Designing a minibinder for a DUF3467 protein

The target is a DUF3467 domain-containing protein from Actinomycetota, possibly just one domain of it: MMSDGNNIEVRMPDDMQAGAFANNMVVSHTKEEFVLDFMFVAPPTGTITSRVIVTPGHMKRILAAFKENVSKYEKVHGKIEAGPAPKQKLGFQPE

The starting binder has 82 residues: SSFLEKMFGNKPGTALAWFDMGDPELAKRYMLREFEKFPEQMREFRKFMETPEAIEILAEYFSPKDVQIFKEVFEILKKRYG

The two are predicted to dock like this:
């Protein structure tokens, strides 16, 4: 019958529990959607291991959640040292 | 053109979270696990790493730390699979 509460059940499929390692991510958009492509890159190729499609409004909420959780982590565990991105002074640098 | 330019260059509406492999020992374990899922990617990576230009190419796009991780994974793969 109808659920008696306002709870939403969230289930983790068994094959998702280990997760996928990603060493790169590309985000792209059109007017209607954002696409987040998490990838395992080992030259000369890369494999998209997870593609997530979200709406623009949800994407803003995701960004805020990321910022908040990184702040909480750093308050407890100290500053994250995420080394600088390699710079190619003479080469192409994606934006 | 470069590997990354072919994948990500000059596309409107895109942004890249640049490579950072994190802790070297953890990164190596995860990479080996992912290669087990994608054996063709593993073979292509090994073939690439055997070329004389590989380290120079990697250095254009990856930090020295991450390049070292790729090198160490390559050595492990050679010992495991010949």
């Amino acid at each position: 019958m109808m659920s008696d509460g306002n709870n939403i059940e969230v289930r983790m499929p068994d094959d998702m529990q280990a997760g996928a390692f990603a060493n790169n991510m590309v985000v792209s958009h059109t007017k209607e959607e954002f696409v987040l492509d998490f990838m395992f890159v080992a030259p000369p190729t890369g494999t998209i291991t997870s593609r997530v499609i979200v709406t623009p409004g949800h994407m803003k909420r995701i960004l805020a959640a990321f910022k908040e959780n990184v702040s909480k982590y750093e308050k407890v565990h100290g500053k994250i040292e995420a080394g600088p991105a390699p710079k190619q002074k003479l080469g192409f640098q994606p934006e | 053109s470069s590997f990354l330019e072919k994948m990500f260059g000059n596309k409107p509406g895109t942004a890249l979270a640049w490579f950072d492999m994190g802790d070297p020992e953890l990164a190596k374990r995860y990479m080996l696990r992912e290669f087990e899922k994608f054996p063709e990617q593993m073979r292509e990576f090994r073939k690439f790493m055997e070329t004389p230009e590989a380290i120079e190419i990697l250095a254009e796009y990856f930090s020295p730390k991450d390049v070292q991780i790729f090198k160490e994974v390559f050595e492990i793969l050679k010992k495991r699979y010949g």

The site includes target strands around M25, V27 and F40, the P43–P44 turn, and loops near F21 and P86. The binder lays a short strand alongside target M25 and V27, while its helices cover F21, F40 and the turn. Nothing here is measured in a lab: both the structures and the outcomes are computer predictions.

Each candidate edits the best binder so far, called the parent sequence, and replaces it only by coming out ahead.

Problem: How do M7T, in the opening loop, and M31T, in helix 1, fare together?

Solution: The prediction is about level. Binder M7 only grazes target M39, so has little to lose. The smaller T31 keeps target F40 but gives up F21, a contact that appears dispensable.

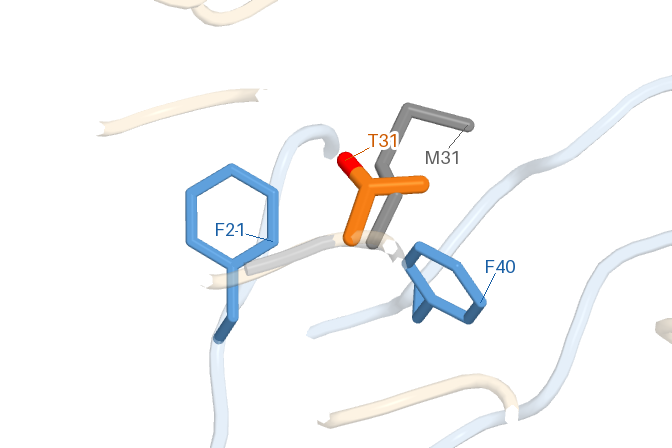
M31T beside target F21 and F40, with the old side chain gray, the new one orange and target residues blue. Only one of the repeated predictions is pictured each time, with dashes for its possible hydrogen bonds; the description keeps to bonds found in a majority of the models.

Problem: What happens with A15S in the strand and E60Q in helix 3?

Solution: This candidate comes out ahead in the prediction and becomes the parent sequence. Binder S15 keeps alanine's backbone hydrogen bond to target V27, and position 60 has no stable contact before or after. The contacts leave the gain unexplained.

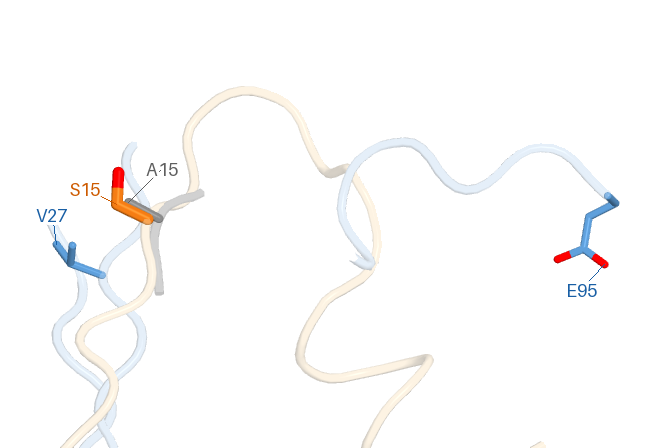
A15S with target V27 and E95.

Problem: What about A17F in the strand and F62W in the loop after helix 3?

Solution: The pair falls behind. Binder F17 keeps its hold on target M25 and adds V27, while W62 adds target V41 to P43. More contact need not mean a better fit, and either larger ring may crowd its surroundings.

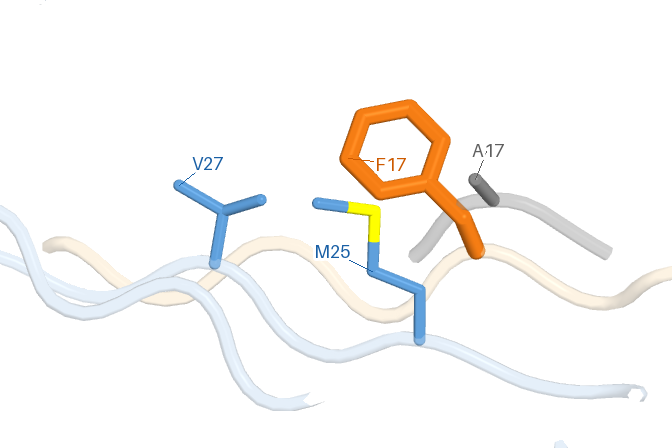
A17F with target M25 and V27.

Problem: How do F8V, in the opening loop, and E34D, in helix 1, compare?

Solution: Little changes. Binder position 8 only brushes the target with either residue. The shorter D34 still packs against target F21 and F40 and bonds to the F21 backbone, apparently doing glutamate's job.

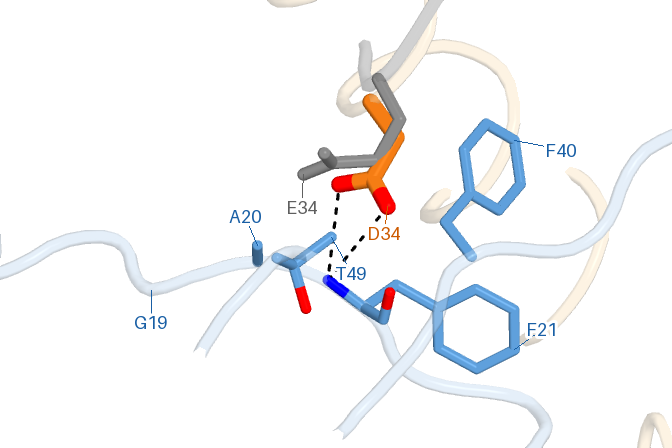
E34D with target G19, A20, F21, F40 and T49.

Problem: What follows from G13N, just before the strand, and L16I, within it?

Solution: The prediction puts this candidate ahead, and both edits carry forward. Binder N13 keeps glycine's hydrogen bonds to target H29 and adds packing against it. I16 remains in light contact, though its branched side chain generally favors strands. Binder F19 also gains a bond to target N24. Either edit could be responsible.

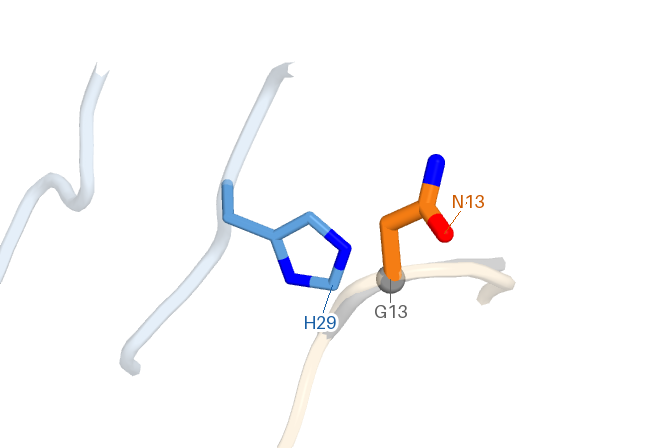
G13N with target H29.

Problem: How do F35L in helix 1 and F45W in helix 2 do?

Solution: They come out behind. Binder L35 keeps target F40 but loses A42, while W45 touches A42 as before. Two hydrogen bonds to target N23 and N24 also disappear, suggesting that reshaping this hydrophobic patch disturbs the nearby interface.

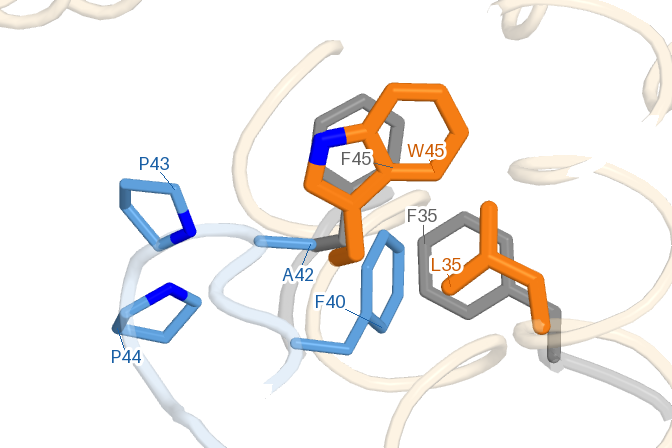
F45W and F35L with target F40, A42, P43 and P44.

Problem: What do N13S, before the strand, and Y30L, in helix 1, do?

Solution: This candidate trails the parent sequence. Binder S13 retains the contacts with target H29, and L30 still meets target F21, although binder R33 loses a bond to target G19. Leucine may suit F21 less than an aromatic ring does, but the contacts give no clear cause.

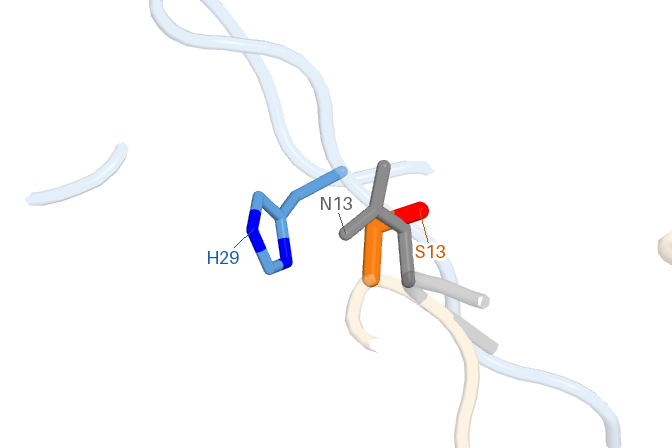
N13S with target H29.

Problem: What comes of F3L, in the opening loop, with Q60E, in helix 3?

Solution: Neither sequence pulls ahead. Binder L3 loses phenylalanine's packing on target V41 and P44–G46, suggesting it matters little. Position 60 just skims target K87 and Q88 either way, so glutamine may contribute little too.

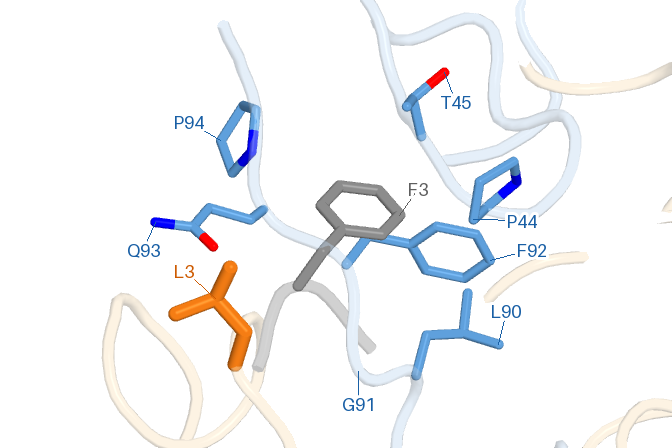
F3L with target P44, T45 and L90–P94.

Problem: How do the loop edits F8W and D20E fare with E44L in helix 2?

Solution: The trio comes out ahead and forms the new parent sequence. Binder position 8 moves from target P86 and Q88 to V26 and M39, hydrophobic partners suited to tryptophan. E20 preserves the bonds to target N23 and G83, and L44 replaces a charge against target P44 and T45. Binder A59 and Y61 also gain backbone bonds to target K87. No single edit can be credited.

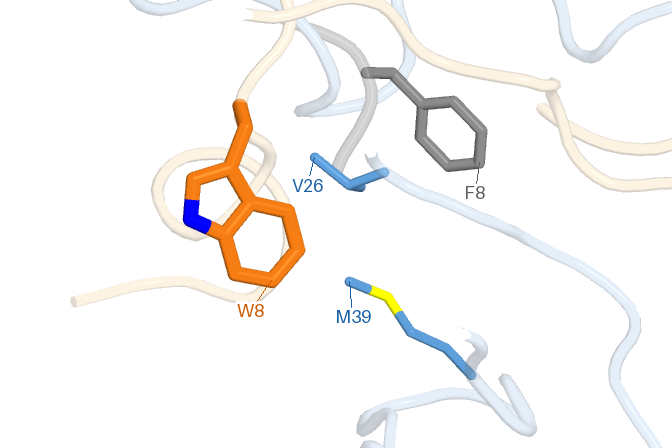
F8W with target V26 and M39, the old binder overlaid on the new pose.

Problem: What happens with R33H, Q60Y and F70P, in helices 1, 3 and 4?

Solution: The candidate lands far behind, and its pose shifts. Binder H33 loses arginine's bonds to the backbone of target A18 and G19. Y60 gains packing on target P86 and K87, but P70 leaves target P43. Proline lacks the backbone hydrogen a helix needs, so it may also distort the binder.

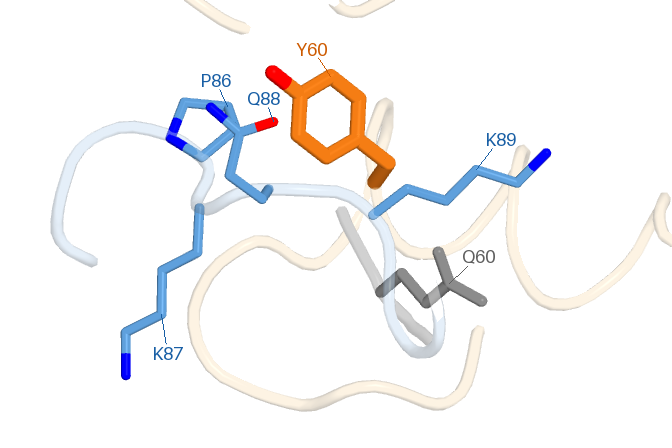
Q60Y with target P86–K89, the old binder overlaid on the new pose.

Problem: How about M31W in helix 1 and F70W in helix 4?

Solution: These edits finish behind. Binder W31 adds target F21 to F40, and W70 stays on target P43. However, binder E34 loses its bond to target F21 and binder F62 leaves P43, so the larger rings may displace their neighbors.

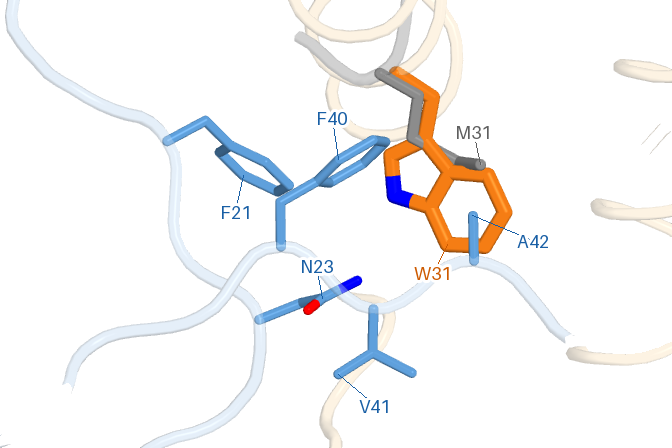
M31W with target F21, N23 and F40–A42.

Problem: Where do Q41Y in helix 2 and A59Y in helix 3 leave the design?

Solution: It stays roughly level. Binder Y41 trades glutamine's bond to target T47 for backbone bonds to A42 and T45, keeps the one to F40, and packs more widely. Y59 loses the bond to target K87, so gains and losses may cancel.

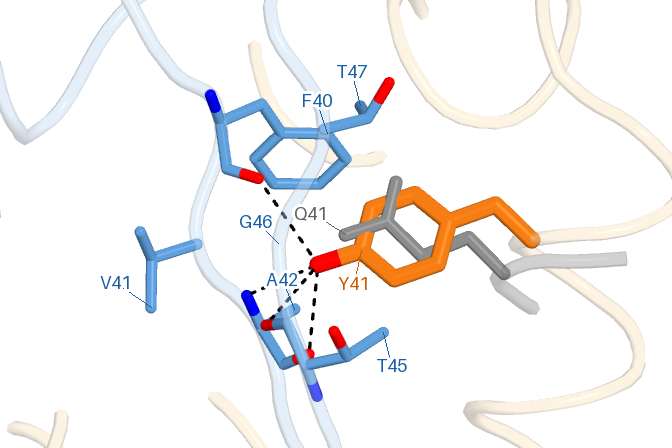
Q41Y with target F40–A42 and T45–T47.

Problem: What is the effect of A17K in the strand and Y61H in helix 3?

Solution: The prediction puts the pair far behind. Binder K17 keeps its backbone bond to target M25 but loses the packing, and nearby bonds to target N23, N24 and G83 vanish. H61 lets go of target K87 and L90. A long, charged side chain plausibly fits poorly beside the hydrophobic M25.

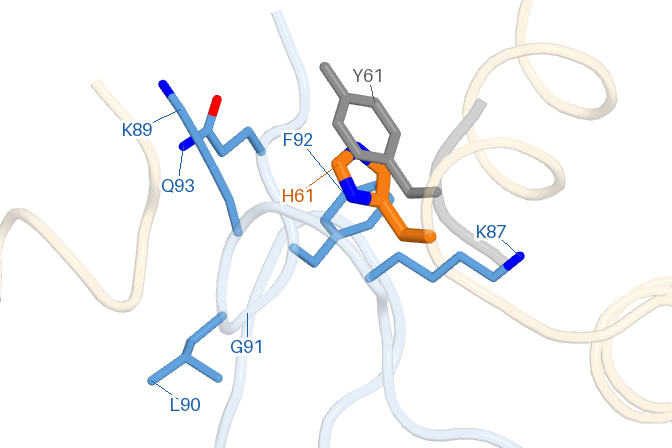
Y61H with target K87 and K89–Q93.

Problem: How do S15T in the strand, W18P just after it, and Y61D in helix 3 fare?

Solution: The result is close to a tie. Binder T15 stays bonded to target V27, and P18 touches target A85 in place of P86. D61 packs against target K87 but loses tyrosine's backbone bond and its L90 contact. Tolerating that loss casts suspicion on A17K in the previous candidate, without isolating it.

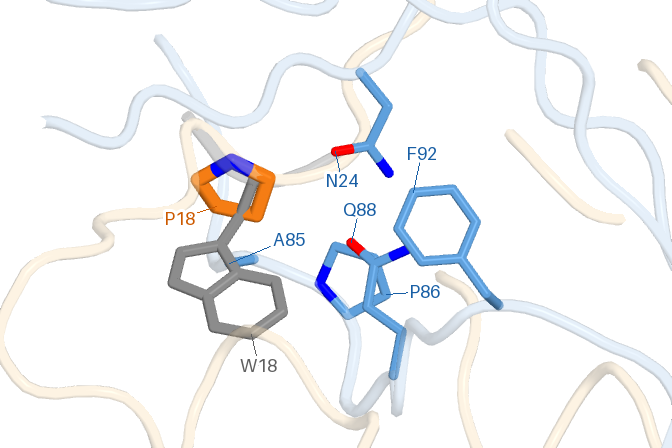
W18P with target N24, A85, P86, Q88 and F92.

Problem: What about F3M in the opening loop and E34M in helix 1?

Solution: The prediction hardly moves. Binder M3 leaves target P44. M34 cannot make glutamate's hydrogen bond but still packs on target A20, F21 and F40, suggesting that packing matters more than charge here. Binder R33 and K37 also lose their bonds to this loop without evident cost.

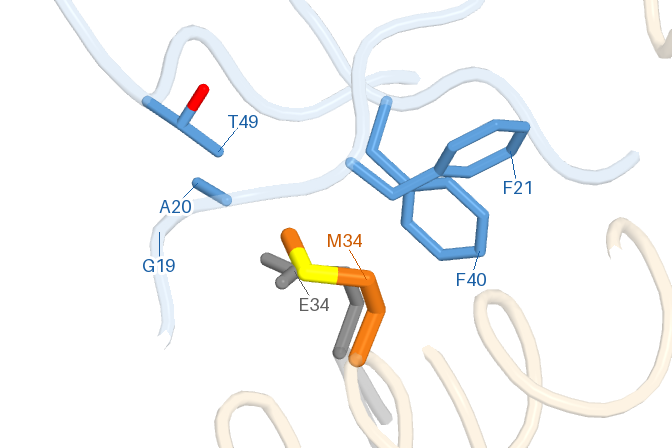
E34M with target G19, A20, F21, F40 and T49.

Problem: How do Q41L in helix 2 and F62L after helix 3 compare?

Solution: They come out behind. Binder L41 still packs on target F40 but cannot form glutamine's hydrogen bonds to F40 and T47. The smaller L62 loses target P43 and only grazes L90. Either loss could account for the drop.

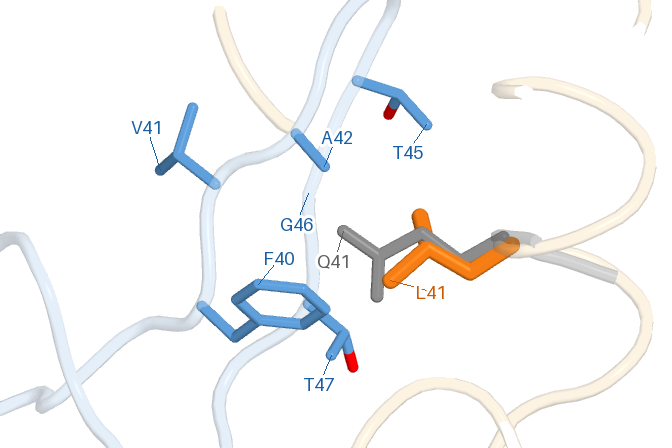
Q41L with target F40–A42 and T45–T47.

Problem: What do F19R, after the strand, and F35M, in helix 1, bring?

Solution: This candidate falls far behind. Binder R19 touches target N24 but loses the backbone bond to it and the packing on N23 and V41. M35 keeps target F40 and, like leucine earlier, loses A42. Flexible chains seem poor substitutes for these flat rings, though the edits are not separated.

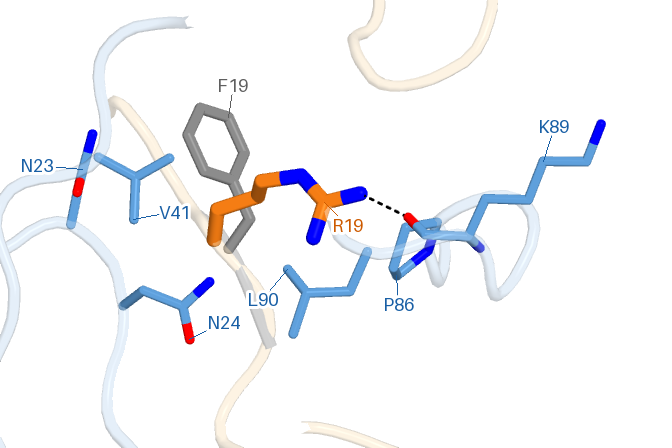
F19R with target N23, N24, V41, P86, K89 and L90.

Problem: What results from F3Y, in the opening loop, with R33Q and F35P in helix 1?

Solution: The candidate ends up behind. Binder Y3 leaves target P44, Q33 loses target A18 and G19, and P35 loses target F40 and A42. Since earlier candidates tolerate the first two kinds of loss, the helix-breaking proline is the likeliest cause.

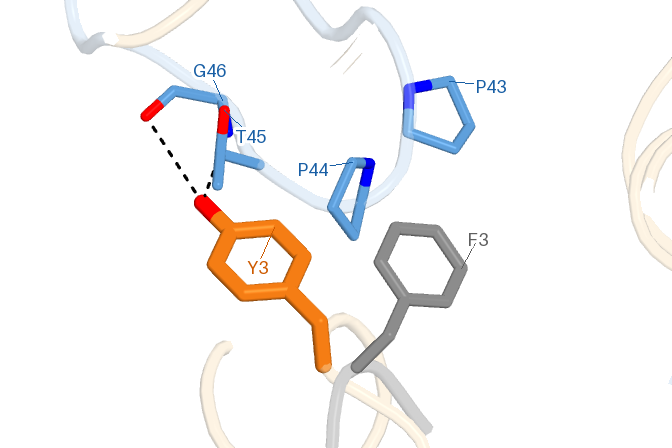
F3Y with target P43–G46.

The best design carries G13N, A15S, L16I, F8W, D20E, E44L and E60Q. It comes out far ahead of the start in the prediction, with a confidently modelled interface: SSFLEKMWGNKPNTSIAWFEMGDPELAKRYMLREFEKFPEQMRLFRKFMETPEAIEILAQYFSPKDVQIFKEVFEILKKRYG

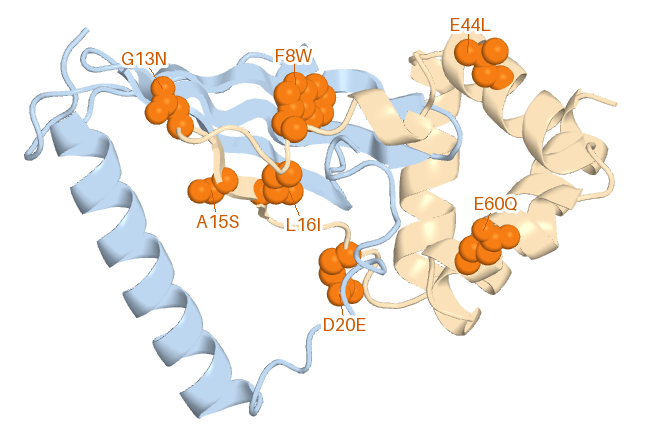
The final complex, with the target pale blue, the binder pale orange and side chains that differ from the start as orange spheres.

For this target, the predictions favor backbone pairing from binder positions 13, 15, 17 and 20 to target H29, V27, M25 and N23, with a small residue at 17. They favor phenylalanine at binder 19 against target N23 and V41, at 35 against F40 and A42, and at 62 and 70 against P43. Binder 41 appears to want a hydrogen-bonding side chain, such as glutamine or tyrosine, beside target F40. Hydrophobic W8 and L44 belong to the best binder, although their individual worth is unknown.

Binder positions 3 and 34 look tolerant. The predictions discourage bulk or charge at 17, arginine at 19, proline in the helices, and enlarging the contact phenylalanines at 45, 62 and 70 to tryptophan. Because every candidate combines edits, each of these preferences remains an inference.